# Mutations in a minibinder against a DUF4358 domain protein

The starting design is a 66-residue minibinder that lays two helices against a DUF4358 domain-containing protein from Erysipelotrichaceae.

Target sequence: MFRKFVSSLAAILLLAGCSGGGSSASPTTTGEKIVKNLKLTEKMDAMDESQINGLFFFEDGAVKSSSLYLANDQTADVVGVFETENMDSAKKSVRTYLETTKLQNQNYNPDEVFKIDNAVIDDNGKTLILIVCDDLESAKKEAKTALGK

Starting binder: SEAGRKARIYAYASREYDIARGKLKETIRKLKQVDPGSEEAKALEAEATSLQLEILIAVRLMIAVS

Predicted starting complex, target first:
Amino acid sequence: MFRKFVSSLAAILLLAGCSGGGSSASPTTTGEKIVKNLKLTEKMDAMDESQINGLFFFEDGAVKSSSLYLANDQTADVVGVFETENMDSAKKSVRTYLETTKLQNQNYNPDEVFKIDNAVIDDNGKTLILIVCDDLESAKKEAKTALGK
Amino acid sequence: SEAGRKARIYAYASREYDIARGKLKETIRKLKQVDPGSEEAKALEAEATSLQLEILIAVRLMIAVS
């Protein structure tokens, strides 16, 4: 019975077609999953590369790949996923973004200021995740899950 | 039409975004040329903060009419 041999060959082909063909660890895939799992799909719009660069002003070459979702309802909600080899620089840009968003909200929107002050900023040394949303505990869990923690 | 109006507002916001981004790049360039903590540095830092806020407002306006 050559079931093991056929299974090994089929597994190689399936791995090449299924697991190797996806960008499951990409910022885009990760960002979509976080937004879906937090039930924010209808609340958020994906930003293009130019908008991400304008909002975060990453140092040249600091971020290799990114995905960003902003709320379409005037809240401070954000989901950002950034692939970087310069984590300190990327985190500095994220914190600058949060300070700017806080300035926009601080006079009239104390609930948004609270959410911004409790932003989830988490990383695994290569991927940085930023989340601002109402459900802080779910956001912490989604960031950990996305980072393989 | 509503689609035409949204397109004009989007084009306006996109233009404001580009202007503010260009000004911010120049402001950051000037900051590198002045003494840190000087009164000129403080003024440029305040301008940079204002420009970052303008950029955020422009992006949010683009979202609102998308």
């Amino acid at each position: 019975m050559f079931r093991k041999f056929v299974s090994s060959l089929a597994a190689i082909l399936l791995l090449a077609g299924c697991s190797g063909g996806g960008s499951s660890a990409s910022p885009t895939t990760t960002g979509e999953k976080i937004v879906k799992n937090l039930k924010l799909t209808e609340k958020m719009d994906a930003m293009d590369e130019s908008q991400i660069n304008g909002l975060f002003f990453f140092e040249d070459g600091a971020v290799k790949s990114s995905s960003l979702y902003l709320a379409n309802d005037q809240t401070a909600d954000v989901v950002g996923v950034f692939e970087t080899e310069n984590m300190d620089s990327a985190k500095k840009s994220v914190r600058t973004y949060l300070e700017t968003t806080k300035l926009q909200n601080q006079n009239y929107n104390p609930d948004e200021v609270f959410k911004i002050d409790n932003a989830v900023i988490d990383d695994n040394g290569k991927t940085l995740i930023l989340i601002v949303c109402d459900d802080l505990e779910s956001a912490k869990k989604e960031a950990k899950t996305a980072l393989g923690k | 039409s509503e689609a035409g109006r949204k397109a004009r507002i989007y084009a306006y916001a996109s233009r404001e975004y580009d202007i503010a981004r260009g000004k911010l790049k120049e402001t950051i360039r000037k900051l590198k040329q002045v003494d840190p903590g000087s009164e000129e540095a403080k003024a440029l830092e305040a301008e940079a903060t204002s420009l970052q806020l303008e950029i955020l407002i422009a992006v949010r306006l683009m979202i609102a009419v998308s």

Binder helix 1 runs past target S50, G54 and F57. Helix 2 covers target L55, reaching target T100, T101 and Q104 on one side and target M47, L70 and N72 near its end. All structures and binding changes here are computed predictions, not measurements. Each variant is built on and compared with the reference, the best design so far, and every mutation is in the binder.

## R21W

Binder R21, on helix 1, hydrogen-bonds to target S50 and rests against target G54. Here R21W lowers predicted binding. The tryptophan touches target N53, G54 and F57 but makes no hydrogen bond, and its bulky ring may fit this surface poorly. The starting design remains the reference.

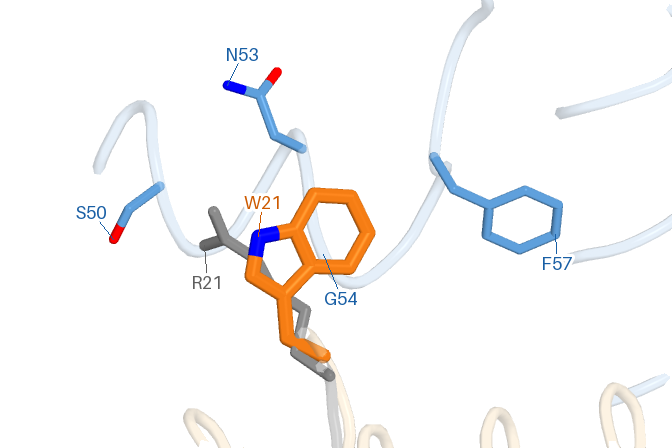
R21W beside target S50, N53, G54 and F57, with the old side chain gray, the new one orange and target residues blue. Throughout, dashed lines are the polar contacts of just the one model drawn; only those that persist from model to model count as bonds in the text.

## K25D and I55V

Binder K25 on helix 1 grazes target F57, while I55 on helix 2 sits against target L55. In this variant, the modelled interaction is weakened, and neither mutation is kept. D25 still grazes target F57, but V55 only brushes target G54 and L55; binder R21 gains contact with target N53. Looser hydrophobic packing is a plausible cause, though the charge reversal could also contribute.

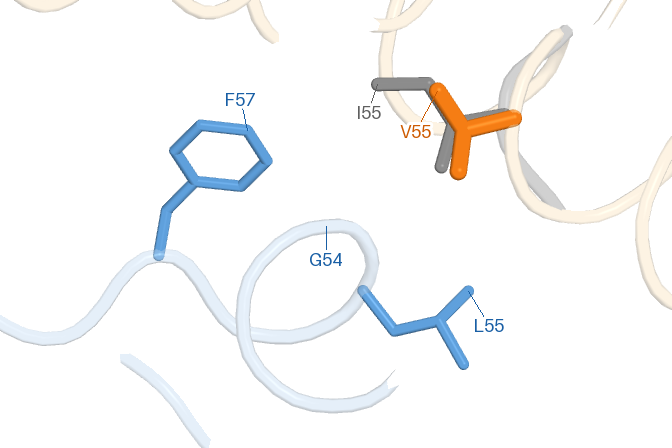
I55V with target G54, L55 and F57.

## I57T

Binder I57, on helix 2, makes marginal contact with target Q104. The binder carrying I57T is predicted to outperform the reference. The threonine hydrogen-bonds to target Q104, whose amide probably suits a hydroxyl better than a hydrocarbon neighbor. This variant becomes the reference.

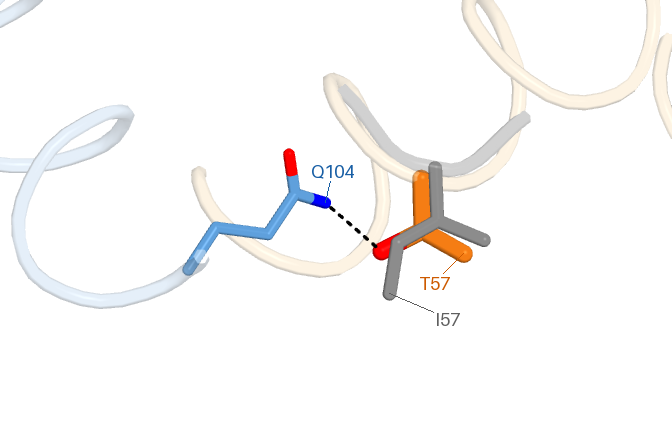
I57T next to target Q104.

## S66N

S66, the binder's C-terminal loop residue, has no lasting contact with the target. Here S66N keeps predicted binding steady. Asparagine finds no partner either, which likely explains the neutral result. The reference keeps S66.

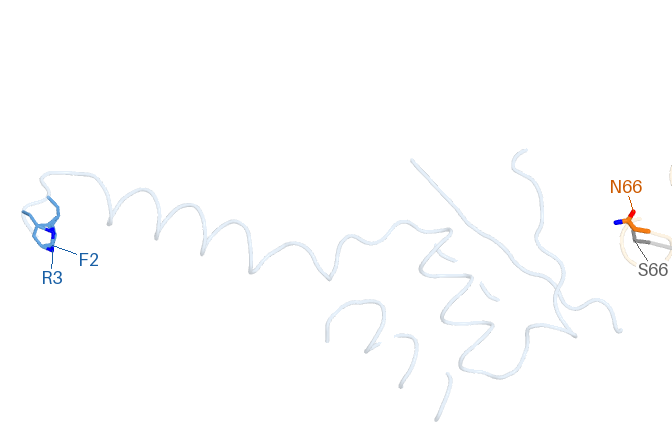
S66N with target F2 and R3.

## Y10I

Binder Y10 lies on helix 1 without consistently touching the target. In the Y10I variant, the computed interaction is greatly weakened, so Y10 stays. Isoleucine also stays clear of the target, but binder Y17 loses its packing against target Q51, and binder R21 against target G54. The effect may be indirect; contacts at position 10 do not explain it.

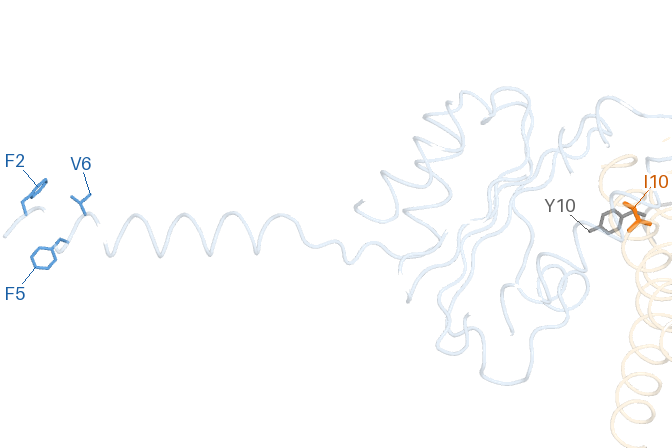
Y10I with target F2, F5 and V6.

## Q52V

Binder Q52, on helix 2, lightly brushes target T96 and T100. The binder carrying Q52V falls far short of the reference in predicted binding and is set aside. It cannot be placed reliably on the target, so its contacts are unknown. A short, β-branched side chain may suit this helical position poorly.

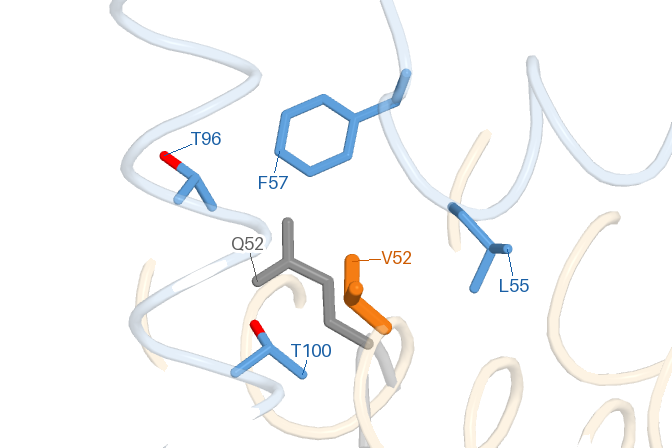
Q52V with target L55, F57, T96 and T100.

## K6I and L24F

On binder helix 1, K6 has no stable target contact and L24 leans on target F57. Here K6I with L24F sharply lowers predicted binding, and the pair is dropped. F24 still meets target F57, now joined by binder I55, but binder Y17, I28 and L53 lose packing against target Q51, F57 and T100, respectively. The larger ring may shift the helices, although its effect cannot be separated from that of K6I.

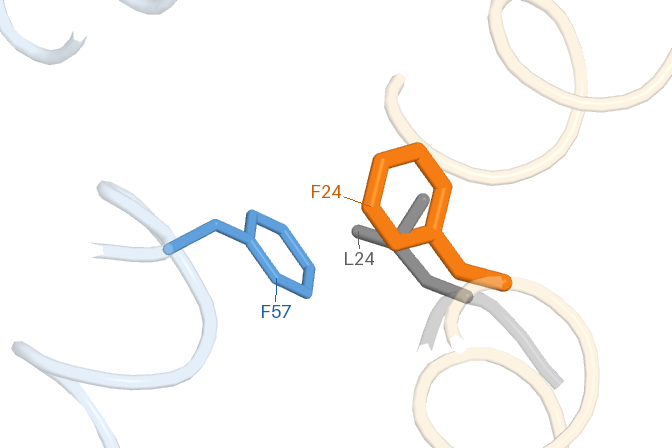
L24F beside target F57.

## Y17T and L24E

Binder Y17, on helix 1, hydrogen-bonds to the backbone of target S50, Q51 and G54 and lies against the latter two. Binder L24 contacts target F57. In this variant, the modelled interaction is much weaker, and the reference stands.

T17 no longer engages the target, while E24 puts a charge against the ring of target F57. Binder K25 loses that ring, and binder Q52 picks it up, along with hydrogen bonds to target T100 and the target L55 backbone. Both the missing aromatic side chain and the carboxylate on a hydrophobic patch could be costly.

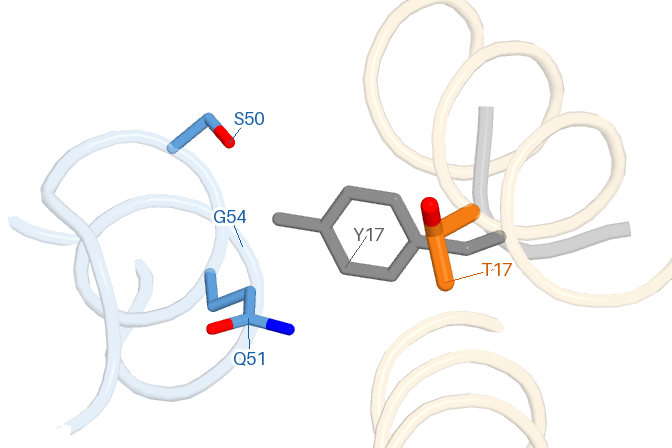
Y17T with target S50, Q51 and G54.

## S66L

Binder S66 ends the chain without a regular target partner. The binder carrying S66L matches the reference in predicted binding. Leucine reaches target D45, and binder Y17 adds contact with target S50, but a hydrocarbon beside a carboxylate probably offers little. S66L is not carried forward.

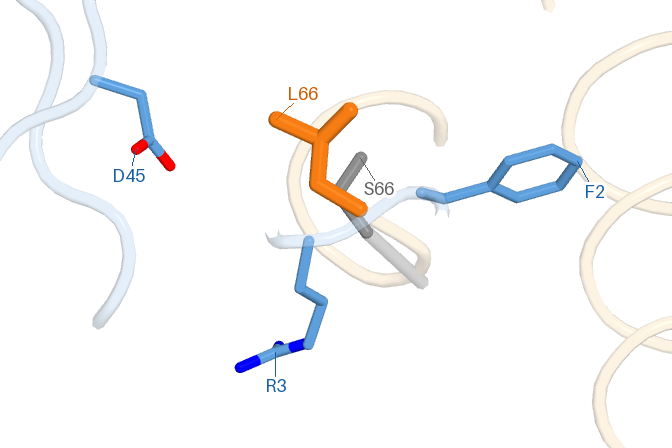
S66L with target F2, R3 and D45.

## R21A and R60V

Binder R21 hydrogen-bonds to target S50 and touches target G54, while R60 on helix 2 bonds to the backbone of target T75. Here R21A with R60V lowers predicted binding severely, and both are discarded. No dependable bound arrangement emerges. Losing polar links on both helices may be responsible, but neither mutation can be singled out.

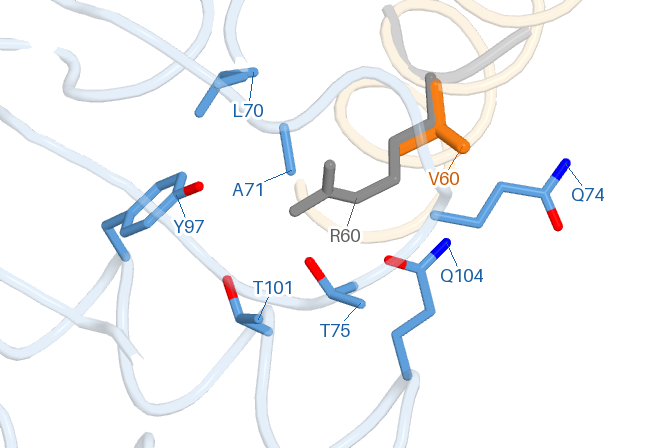
R60V with target L70, A71, Q74, T75, Y97, T101 and Q104.

## Y17F

Binder Y17 lies over target Q51 and G54, hydrogen-bonding to their backbone and that of target S50. In the Y17F variant, the predicted interaction is strengthened. Phenylalanine gives up those bonds and rests against all three residues, suggesting that the ring matters more than the hydroxyl. Glycine leaves the target helix exposed, which may give a ring a flat place to sit. Y17F joins I57T in the reference.

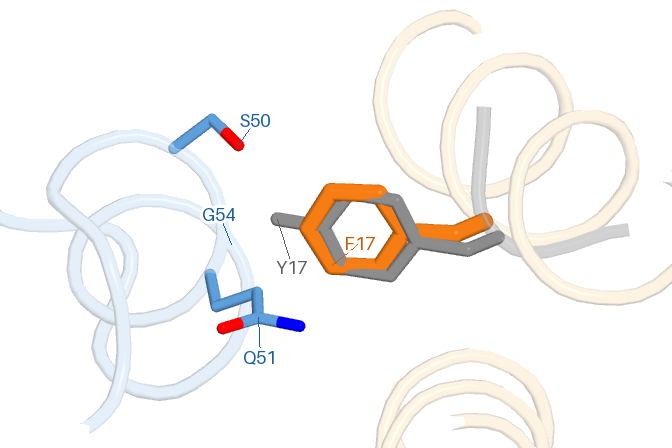
Y17F with target S50, Q51 and G54.

## R21V and Q52R

In this reference, binder R21 touches target G54 without bonding to target S50, and binder Q52 just reaches target T96 and T100. The binder carrying R21V and Q52R is predicted to outperform the reference. V21 settles against target F57, and R52 lies along target T96 and T100. Valine plausibly adds hydrophobic cover while the longer arginine improves reach, though their separate contributions are unknown. Both enter the reference.

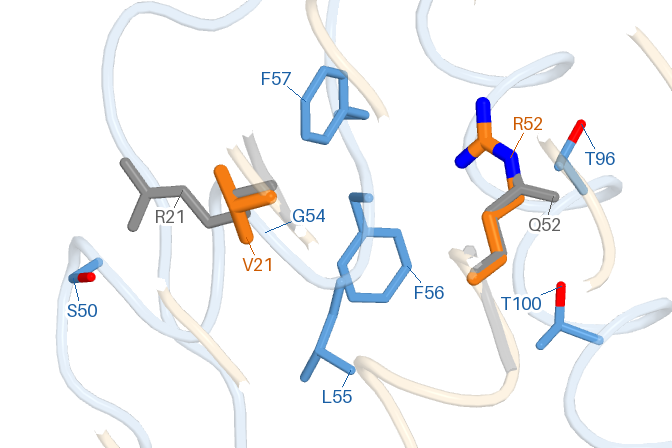
R21V and Q52R with target S50, G54, L55, F56, F57, T96 and T100.

## Y10G and L53G

Binder Y10 now grazes target Q51, and L53 on helix 2 contacts target T100 and Q104. Here Y10G with L53G keeps predicted binding steady, leaving the reference unchanged. G10 has no persistent contact, the G53 backbone hydrogen-bonds to target Q104, and binder R60 loses its bond to that residue. The new bond may offset the losses. Tolerance of glycine also suggests that the Y10I result reflects more than the absence of tyrosine.

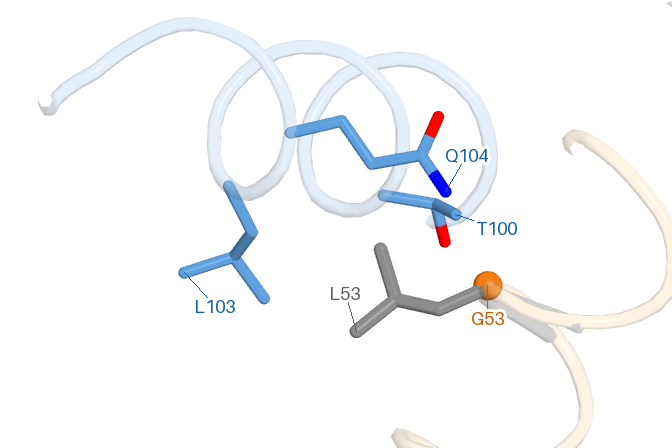
L53G with target T100, L103 and Q104.

## L56P

Binder L56, on helix 2, nestles among target L55, T100, T101 and Q104. In the L56P variant, the computed interaction is weakened, so leucine stays. Proline retains only target L55, and binder R52 loses target T100, although the binder L53 backbone gains a bond to target Q104. Proline probably underfills the site and may distort the helix.

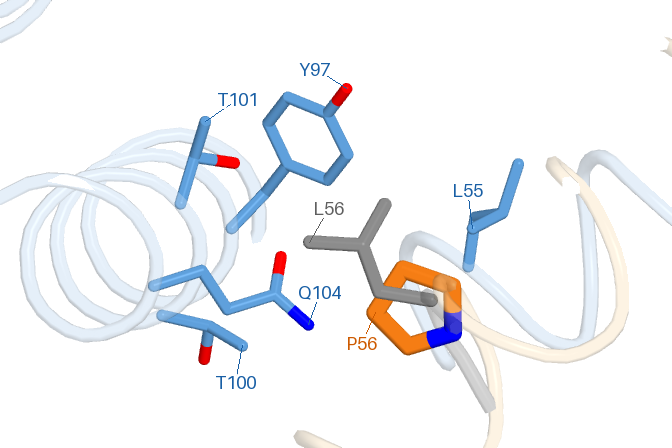
L56P with target L55, Y97, T100, T101 and Q104.

## L56H and R60K

Binder L56 fills that same site, while R60 hydrogen-bonds to target Q104 and the target T75 backbone. The binder carrying L56H and R60K matches the reference in predicted binding and is not adopted.

H56 contacts target L55, Y97, T101 and Q104, hydrogen-bonding to the last, and K60 bonds to the backbone of target A71, D73 and T75. The binder L53 backbone also bonds to target Q104, and binder I63 reaches target D45. Histidine seems to preserve the bulk, and lysine the positively charged hydrogen-bond donor.

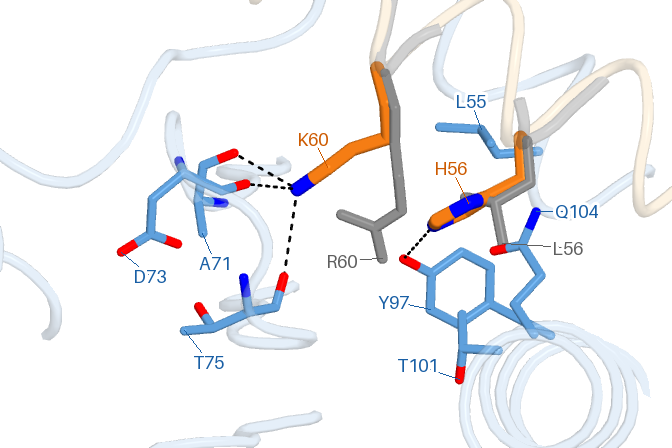
L56H and R60K with target L55, A71, D73, T75, Y97, T101 and Q104.

## A64S

Binder A64, late in helix 2, makes glancing contact with target Q74. Here A64S leaves predicted binding about level and is not kept. Serine holds no contact, suggesting that this edge position contributes little.

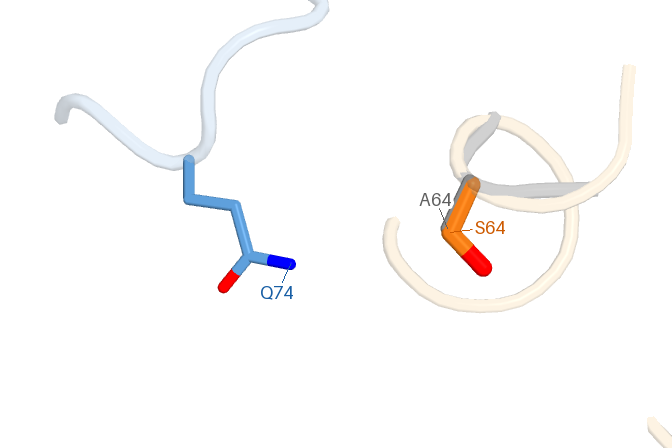
A64S near target Q74.

## The design with Y17F, R21V, Q52R and I57T

The best design overall carries these four mutations. It has a confidently modelled interface and is predicted to bind far better than the start.

Final binder: SEAGRKARIYAYASREFDIAVGKLKETIRKLKQVDPGSEEAKALEAEATSLRLEILTAVRLMIAVS

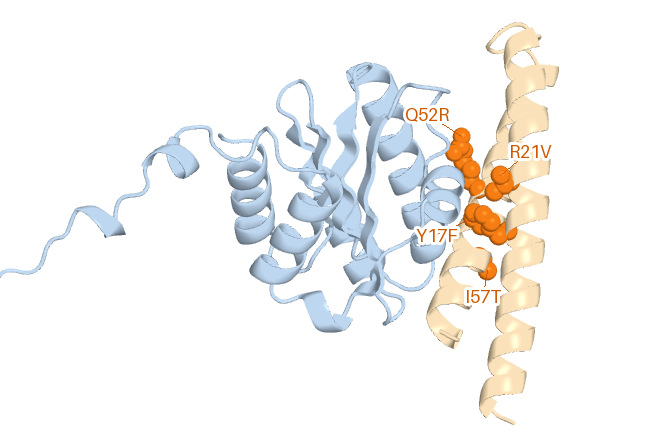
The final complex, with the target pale blue, the binder pale orange and side chains that differ from the start as orange spheres.

## What the predictions favor

On binder helix 1, the predictions favor an aromatic ring at 17 over target S50, Q51 and G54, with phenylalanine ahead of tyrosine. Binder V21, L24, K25 and I28 give target F57 a largely hydrophobic surround.

On helix 2, the favored design covers target L55 with binder I55, L56 and V59, and sets binder I63 against target M47, L70 and N72. Polar side chains border this core: threonine at 57 bonds to target Q104, and a long, positive donor at 60 reaches the target backbone around T75. Arginine at 52, favored together with V21, spans target T96 and T100. Histidine at 56 is tolerated alongside lysine at 60, and the changes tried at 64 and 66 make little difference.

The predictions argue against tryptophan at binder position 21, proline at 56 and especially isoleucine at 10 or valine at 52. They also disfavor K25D with I55V and, more strongly, K6I with L24F, Y17T with L24E, and R21A with R60V, though these warnings apply only to the pairs.